Fitting a nanobody to a DUF5615 family PIN-like protein

A loop tryptophan, set between a strand and a helix, is the landmark of this site on a DUF5615 family PIN-like protein from Hymenobacter.

Target sequence: MPEFLIDANLPKRLRFWHNESCIFLPDDEWHDSLVWNYAHAHNLTIVTKDGDFEKLALGSGPPVVIILCVGRASRQEMWSILQHWWAAARDASRQPDCRLVRIFPDCIEVVESASLIF

Starting nanobody: QVQLVESGGGLVQAGGSLRLSCAASGSISSNDSMGWYRQAPGKQRELVAAILNEVRIFYADSVKGRFTISRDNAKNTVYLQMNSLKPGDTAVYYCNLIRLEGNDLLSYWGQGTQVTVSS

The two are predicted to dock like this:
Amino acid sequence: MPEFLIDANLPKRLRFWHNESCIFLPDDEWHDSLVWNYAHAHNLTIVTKDGDFEKLALGSGPPVVIILCVGRASRQEMWSILQHWWAAARDASRQPDCRLVRIFPDCIEVVESASLIF
Amino acid sequence: QVQLVESGGGLVQAGGSLRLSCAASGSISSNDSMGWYRQAPGKQRELVAAILNEVRIFYADSVKGRFTISRDNAKNTVYLQMNSLKPGDTAVYYCNLIRLEGNDLLSYWGQGTQVTVSS
Repeated sequence: MPEFLIDANLPKRLRFWHNESCIFLPDDEWHDSLVWNYAHAHNLTIVTKDGDFEKLALGSGPPVVIILCVGRASRQEMWSILQHWWAAARDASRQPDCRLVRIFPDCIEVVESASLIF
Repeated sequence: QVQLVESGGGLVQAGGSLRLSCAASGSISSNDSMGWYRQAPGKQRELVAAILNEVRIFYADSVKGRFTISRDNAKNTVYLQMNSLKPGDTAVYYCNLIRLEGNDLLSYWGQGTQVTVSS
């Protein structure tokens, strides 16, 4: 069963996507509300560069969001960052309390439901 | 490959009802998502209602309580019952099917059916 819903703007050919039961959004214009509700209905974690999903994850989750916070990185830079951090981000996203994982070039951040009570 | 054919559009007075139908070629799986979008002149296409799986249904806020989406898998058909219609519901209504094929999500669209609500 698929686990991850991959945004069209992310590299599809990365080797770890094949190993992680990933499905891919089409290049065309799904509205954010459809993406969000589809992922929820099918128990998928959204993987994206789109910051609009960050607010949804913090306010309304599930689904969990993994957001790639890499600015104007080239494809090669994104590939390198994902190669380094994907396993940690994936494992964090699987924790029951996780709402959001941010991937930066040099680290990841994990936001859990308990921290949102703050 | 799926083809979608909408029917049931037309002209209706405000407060009236219409039922849209969308017949799909071939079988519809319980894993398929089906829905209705609409586009009014000068506006972007918007999601109206969708059956996302066997349990979860989405409605736009503007249609909650007035519109009901349903599907009949034996007939490969999705319906939109539209009650208490308002002039603001005037639009072309499009049927949509979302199917996972391999690892890719694909969207299939009908040609659209015009709904016109007169005041």

At the start, the binder's CDR3 meets that tryptophan, target W30, and runs along target strand C22 to F24. CDR2 faces the target helix bearing N37, H40, A41 and H42, while framework residues R45 and L47 reach target H31 and L34.

Numbering is sequential along each chain rather than by an antibody scheme. Mutations are always in the binder and are made on the incumbent, the best design so far. All structures and binding effects here are calculated, and only experiments could confirm them.

Design 1. R56S, I98P and N103P replace an arginine against target H40 and A41, an isoleucine against target W30 and L34, and an asparagine hydrogen-bonded to target C22 and F24. Predicted affinity decreases sharply, and no reliable complex emerges. Proline lacks a backbone NH and restricts the chain, so it may disrupt the pairing with the target strand.

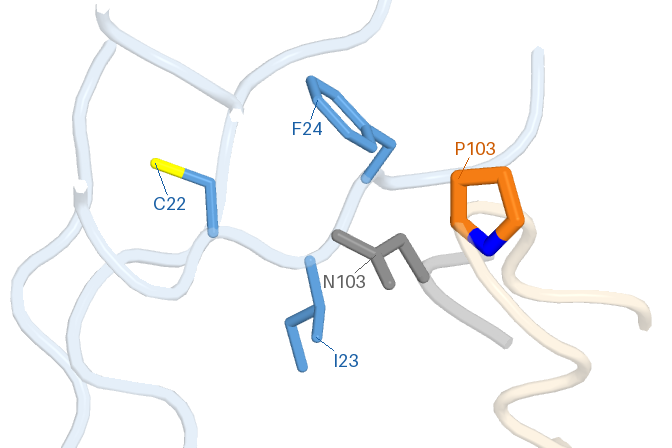
N103P overlaid on the earlier pose near target C22, I23 and F24, with the old side chain gray, the new one orange and target residues blue. The close-ups each come from a single predicted structure, whose polar contacts are dashed; the text counts only contacts that most of the models share.

Design 2. R56K, L105K and S107A alter the contact with target H40, a leucine nestled among target I23, W30 and Y38, and a serine hydrogen-bonded to target W30. The design scores far below the incumbent, and its placement is uncertain. Burying lysine's charge among hydrophobic side chains is a likely cost.

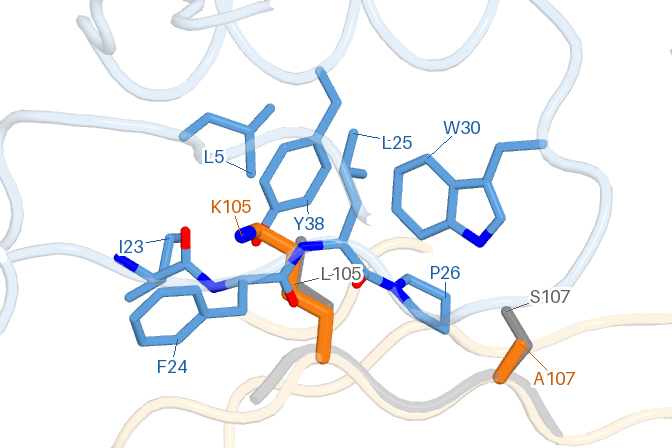
L105K and S107A overlaid on the earlier pose, with target I23, W30 and Y38.

Design 3. L52Y, L100M and S107Y change residues touching, respectively, the target helix at N37, A41 and H42, target I23, and target W30. The calculation strongly disfavors the set and finds no dependable binding mode. The two tyrosines may need more room than these positions offer.

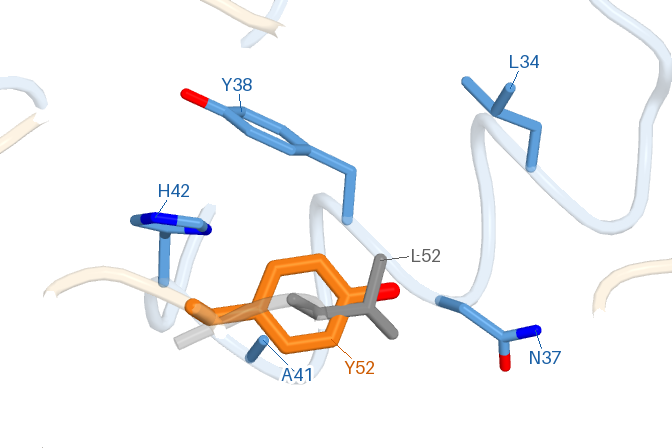
L52Y beside target N37, Y38, A41 and H42.

Design 4. S33D changes a CDR1 serine that grazes target Y38 and H42, N53F an asparagine bonded to the backbone of target A41, and L105F the leucine beside target W30. Together they are predicted to impair binding severely. The complex is unresolved, but a lost hydrogen bond at 53 and crowding at 105 are plausible causes.

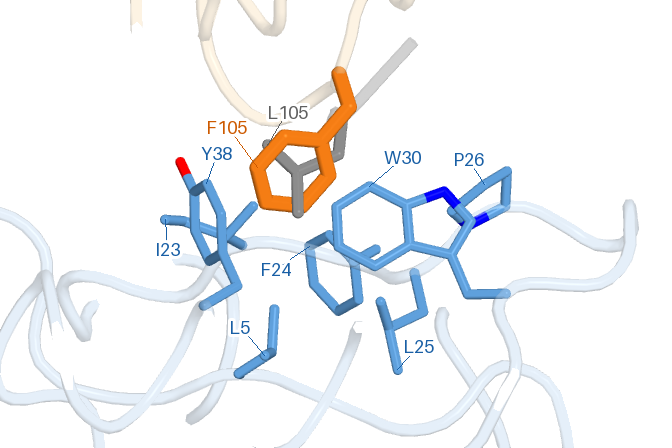
L105F among target I23, L25, W30 and Y38.

Design 5. S33L, N103Y and L105I affect the light contact with target Y38 and H42, the bonds to the target strand, and the contact with target I23, W30 and Y38. Predicted affinity decreases greatly, with no trustworthy pose. Tyrosine may fit poorly where a small amide sat, and isoleucine branches closer to the backbone than leucine, which could spoil its fit.

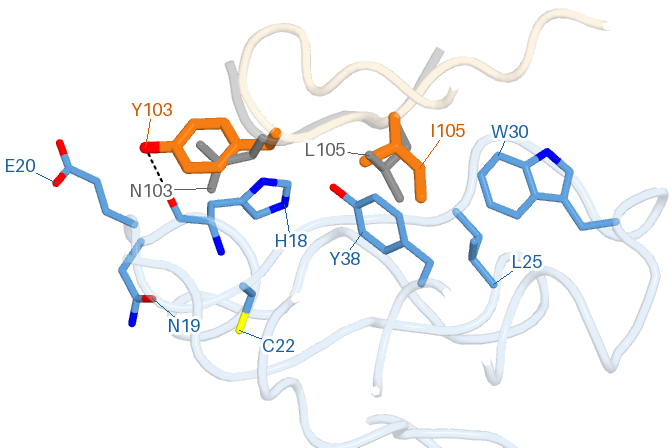
L105I and N103Y with target H18, C22, W30 and Y38.

Design 6. F58G removes a ring lying against target N37, while N103T and L105Q change both residues whose backbones pair with target F24. The result scores far below the incumbent and cannot be placed with confidence. Losing nonpolar contact on both the helix and strand sides probably contributes.

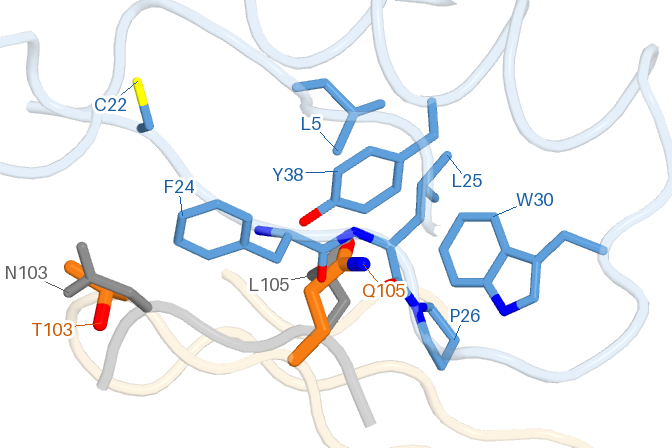
L105Q and N103T overlaid on the earlier pose, near target C22, F24 and W30.

Design 7. L100F, D104I and S107K replace a leucine touching target I23, an aspartate salt-bridged to target K12, and the serine bonded to target W30. The calculation strongly disfavors them. F100 reaches target P2, I23 and H42, and K107 rests against target P26, but the salt bridge and the W30 bond disappear. Binder N103 also lets go of target F24. These losses seem to outweigh the gains, which include new helix contacts by binder S33 and L52.

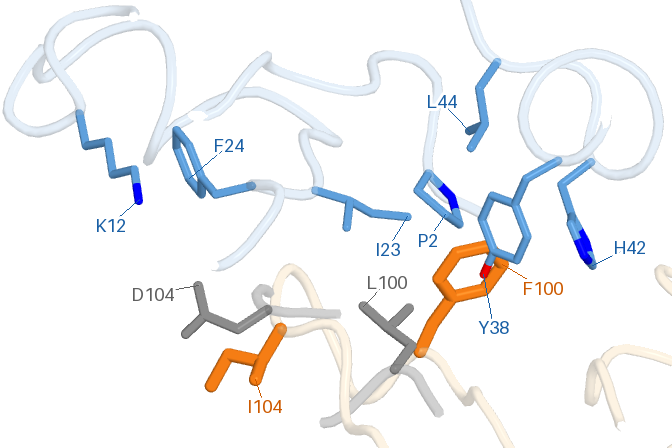
L100F and D104I with target P2, K12, I23 and H42.

Design 8. R56E and F58I change residues facing target N37, H40 and A41, and L105M changes the leucine beside target W30 and Y38. The combination is predicted to impair binding greatly and yields no convincing complex. Flexible methionine may fill the leucine's space less well, though the CDR2 mutations could equally be responsible.

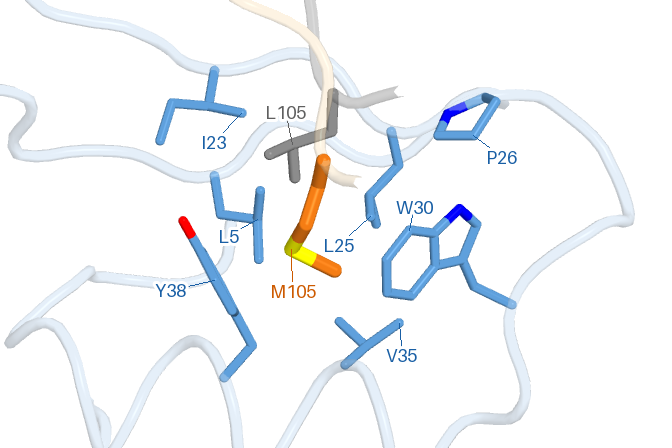
L105M among target I23, L25, W30 and Y38.

Design 9. R56F, F58Y and S107D replace the arginine hydrogen-bonded to target H40, the ring against target N37, and the serine bonded to target W30. Predicted affinity increases, and this design becomes the incumbent. F56 gives up the hydrogen bond but lies across target N37, H40 and A41, Y58 keeps its predecessor's contact, and binder L52 now also reaches target Y38. D107 retains the W30 bond, although it sits near the like charge of target D28. Broader coverage of the helix may explain the gain.

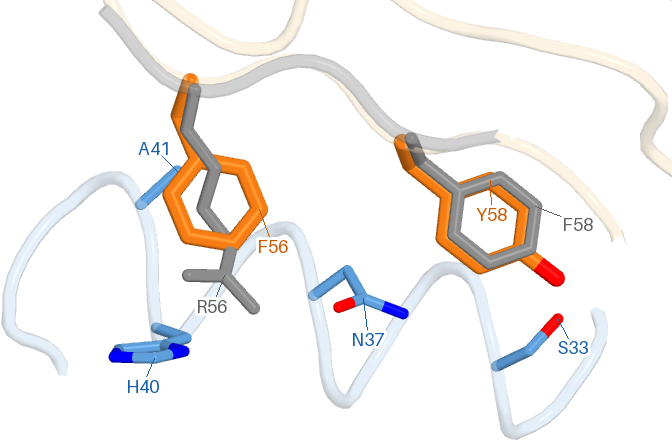
R56F and F58Y with target N37, H40 and A41.

Design 10. S33V, L52F and Y58L alter the serine near target Y38 and H42, the leucine against target N37, Y38 and A41, and the tyrosine on target N37. The design scores far below the new incumbent. V33 meets target Y38, and F52 and L58 keep the side-chain contacts, yet binder positions 52, 53 and 103 lose hydrogen bonds to target H42, A41 and C22, respectively. Added bulk may push the binder out of alignment.

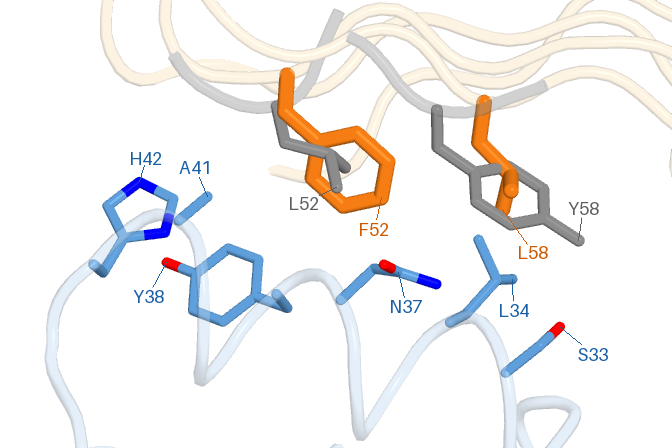
L52F and Y58L beside target N37, Y38 and A41.

Design 11. S33D changes the same serine, V55A a valine with no lasting target contact, and N103Q the asparagine bonded to target C22 and F24. The calculation favors this design, and all three mutations carry forward. D33 hydrogen-bonds to target H42, while Q103 keeps the strand bonds and adds one to target H18, probably through its longer reach. Binder L52 loses its backbone bond to target H42, but binder N53 settles against target A41 and H42, and binder L105 gains target L25. The new polar contacts plausibly help.

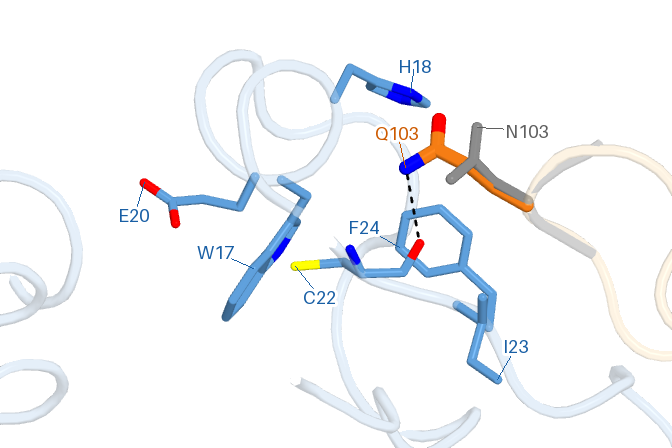
N103Q near target H18, C22 and F24.

Design 12. E54A in CDR2, with R99E and L106V in CDR3, changes residues that make no persistent contact with the target. The set is predicted to improve binding and becomes part of the incumbent. The new side chains do not engage the target either, although binder D33 and I98 now press against target Y38. An indirect effect on loop shape or charge is possible, but the contacts do not establish the cause.

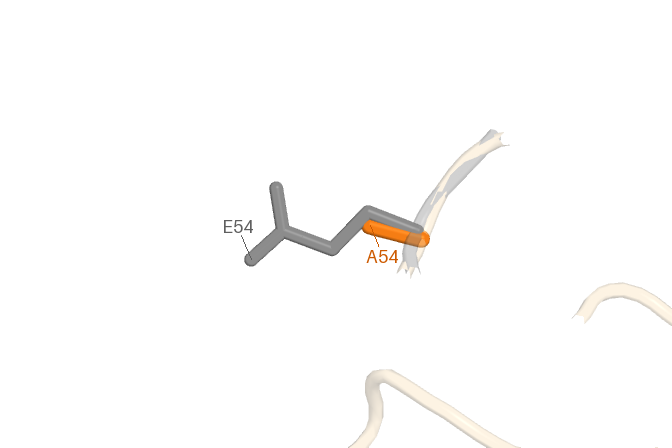
E54A, with no target residue near enough to draw.

Design 13. L52I and F56M change two residues covering the target helix around N37 and A41, and L105F changes the leucine among target I23, L25, W30 and Y38. Predicted affinity decreases steeply, and the binding mode is uncertain. All three replacements are hydrophobic, which suggests that shape matters as well as nonpolar character.

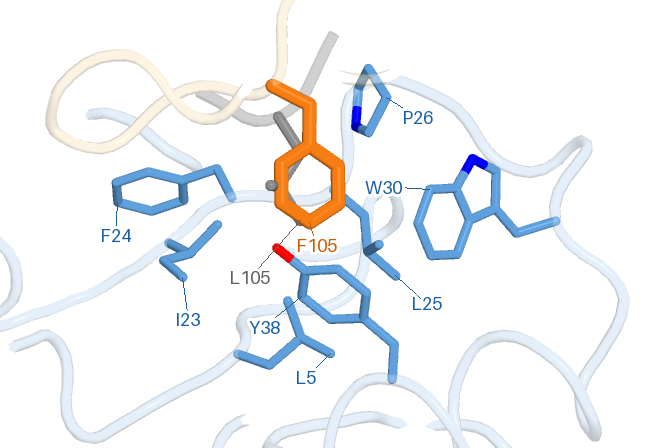
L105F with target I23, L25, W30 and Y38 around it.

Design 14. N53Q lengthens the amide bonded to the backbone of target A41, F56I replaces the ring over target N37, H40 and A41, and L100G removes the side chain on target I23. The design is strongly disfavored by the calculation and has no reliable pose. Glutamine may overshoot its partner, and glycine may loosen CDR3.

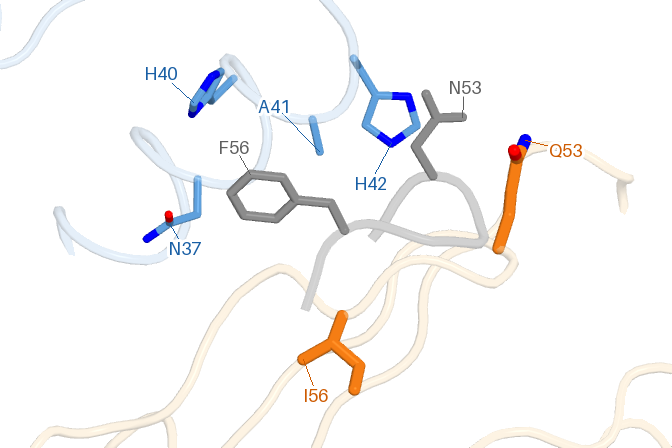
N53Q and F56I overlaid on the earlier pose, with target N37, H40, A41 and H42.

Design 15. D33S, L52F and L105H replace three residues touching target Y38, the first also bonded to target H42. They are predicted to impair binding severely, leaving the complex poorly defined. Serine may be too short to hold that bond, phenylalanine too bulky, and histidine too polar for the leucine's surroundings.

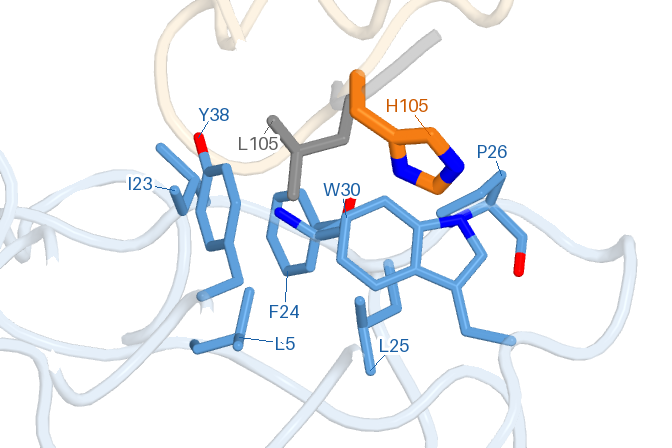
L105H overlaid on the earlier pose, among target I23, L25, W30 and Y38.

Design 16. Y58S, D104W and D107V change the tyrosine on target N37, an aspartate that now only brushes target F24, and the aspartate bonded to target W30. The design scores far below the incumbent. W104 spreads over target K12, F24, L25 and P26, but S58 scarcely reaches target N37, and V107 touches target W30 without a hydrogen bond. Target L34 trades binder L47 for binder Y37, suggesting a shifted fit that the new tryptophan contacts do not offset.

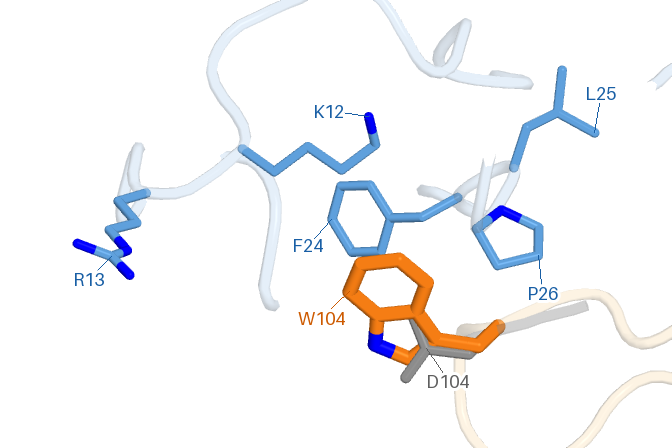
D104W beside target K12, F24, L25 and P26.

Design 17. L52M, D104N and L105G alter the leucine on target N37, Y38 and A41, the aspartate near target F24, and the leucine beside target W30. Predicted affinity decreases greatly, and no credible complex is found. Glycine at 105 would leave a hydrophobic space empty and make the paired backbone more flexible, both likely costs.

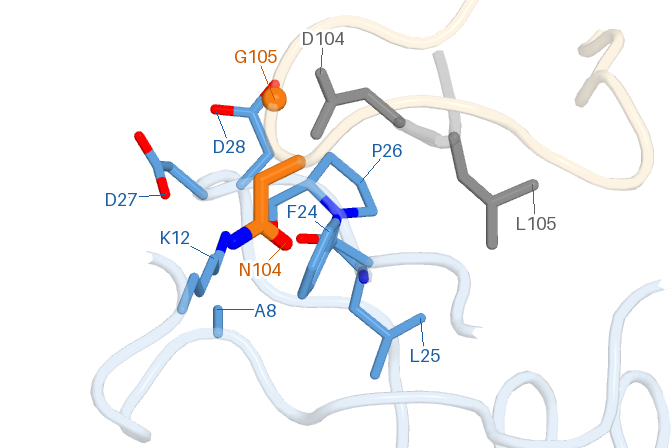
L105G and D104N overlaid on the earlier pose, near target K12, F24, L25 and P26.

Design 18. D33V, L52F and I98D replace the aspartate bonded to target H42, the leucine on the target helix, and the isoleucine against target W30, L34 and Y38. The calculation strongly disfavors the design and cannot settle on a pose. A charge in that nonpolar patch is a likely liability, and valine's side chain cannot hydrogen-bond.

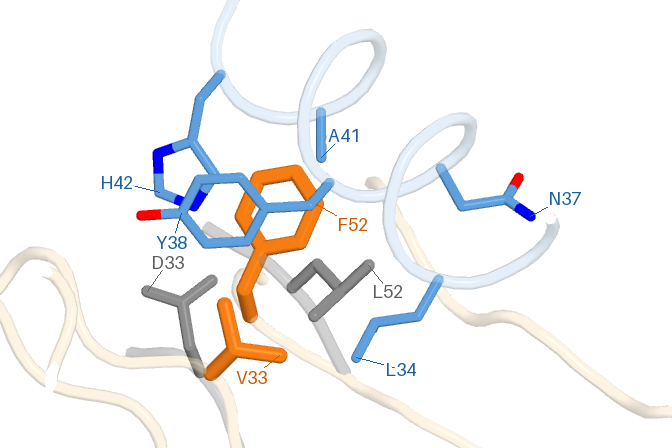
L52F and D33V with target N37, Y38, A41 and H42.

Design 19. F56W, Q103E and D107H change the ring over target N37, H40 and A41, the glutamine bonded to target H18, C22 and F24, and the aspartate bonded to target W30. The design scores far below the incumbent. H107 keeps the W30 bond, but W56 loses target N37 and E103 loses the bond to the backbone of target C22. Glutamate lacks the amide NH that can donate to a backbone carbonyl, which may account for part of the decline.

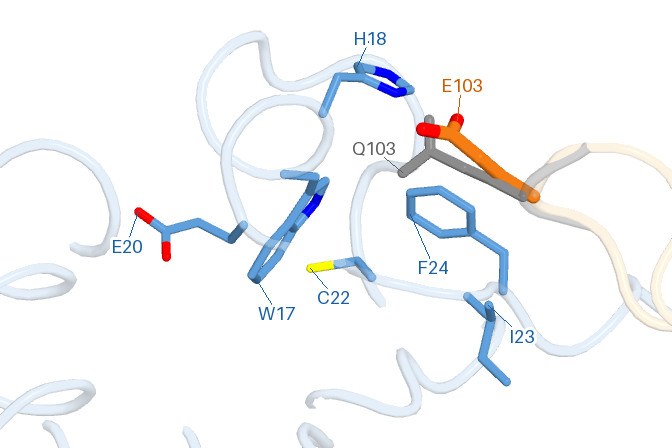
Q103E near target H18, C22 and F24.

The best design overall is design 12, whose predicted binding is far better than that of the starting nanobody and whose interface is modelled with confidence. It carries R56F, F58Y and S107D from design 9, S33D, V55A and N103Q from design 11, and its own E54A, R99E and L106V.

Final sequence: QVQLVESGGGLVQAGGSLRLSCAASGSISSNDDMGWYRQAPGKQRELVAAILNAAFIYYADSVKGRFTISRDNAKNTVYLQMNSLKPGDTAVYYCNLIELEGQDLVDYWGQGTQVTVSS

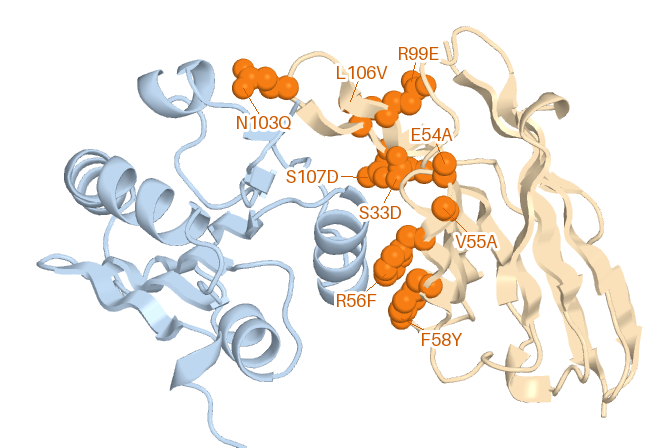
The whole final complex, with the target pale blue, the binder pale orange and side chains that differ from the start as orange spheres.

What this target wants must be inferred from groups of mutations, since none is tested alone. S33D, for example, appears in both a disfavored and a favored design.

In CDR3, the predictions favor aliphatic side chains over target I23, L25, W30, L34 and Y38, supplied by binder L105, I98 and L100. Every design that replaces L105 lacks a reliable pose, even when the substitute is hydrophobic. Around this patch they favor backbone pairing with target F24, an amide at 103, with glutamine reaching both target H18 and C22, and a small hydrogen-bond acceptor such as aspartate at 107 for target W30.

Along the target helix, the predictions favor a binder with leucine at 52, asparagine at 53, phenylalanine at 56, an aromatic ring at 58 and aspartate at 33 facing target H42. They disfavor designs that put charge or proline at 98, reshape 52 or 105, or gain bulky contacts at the expense of existing hydrogen bonds.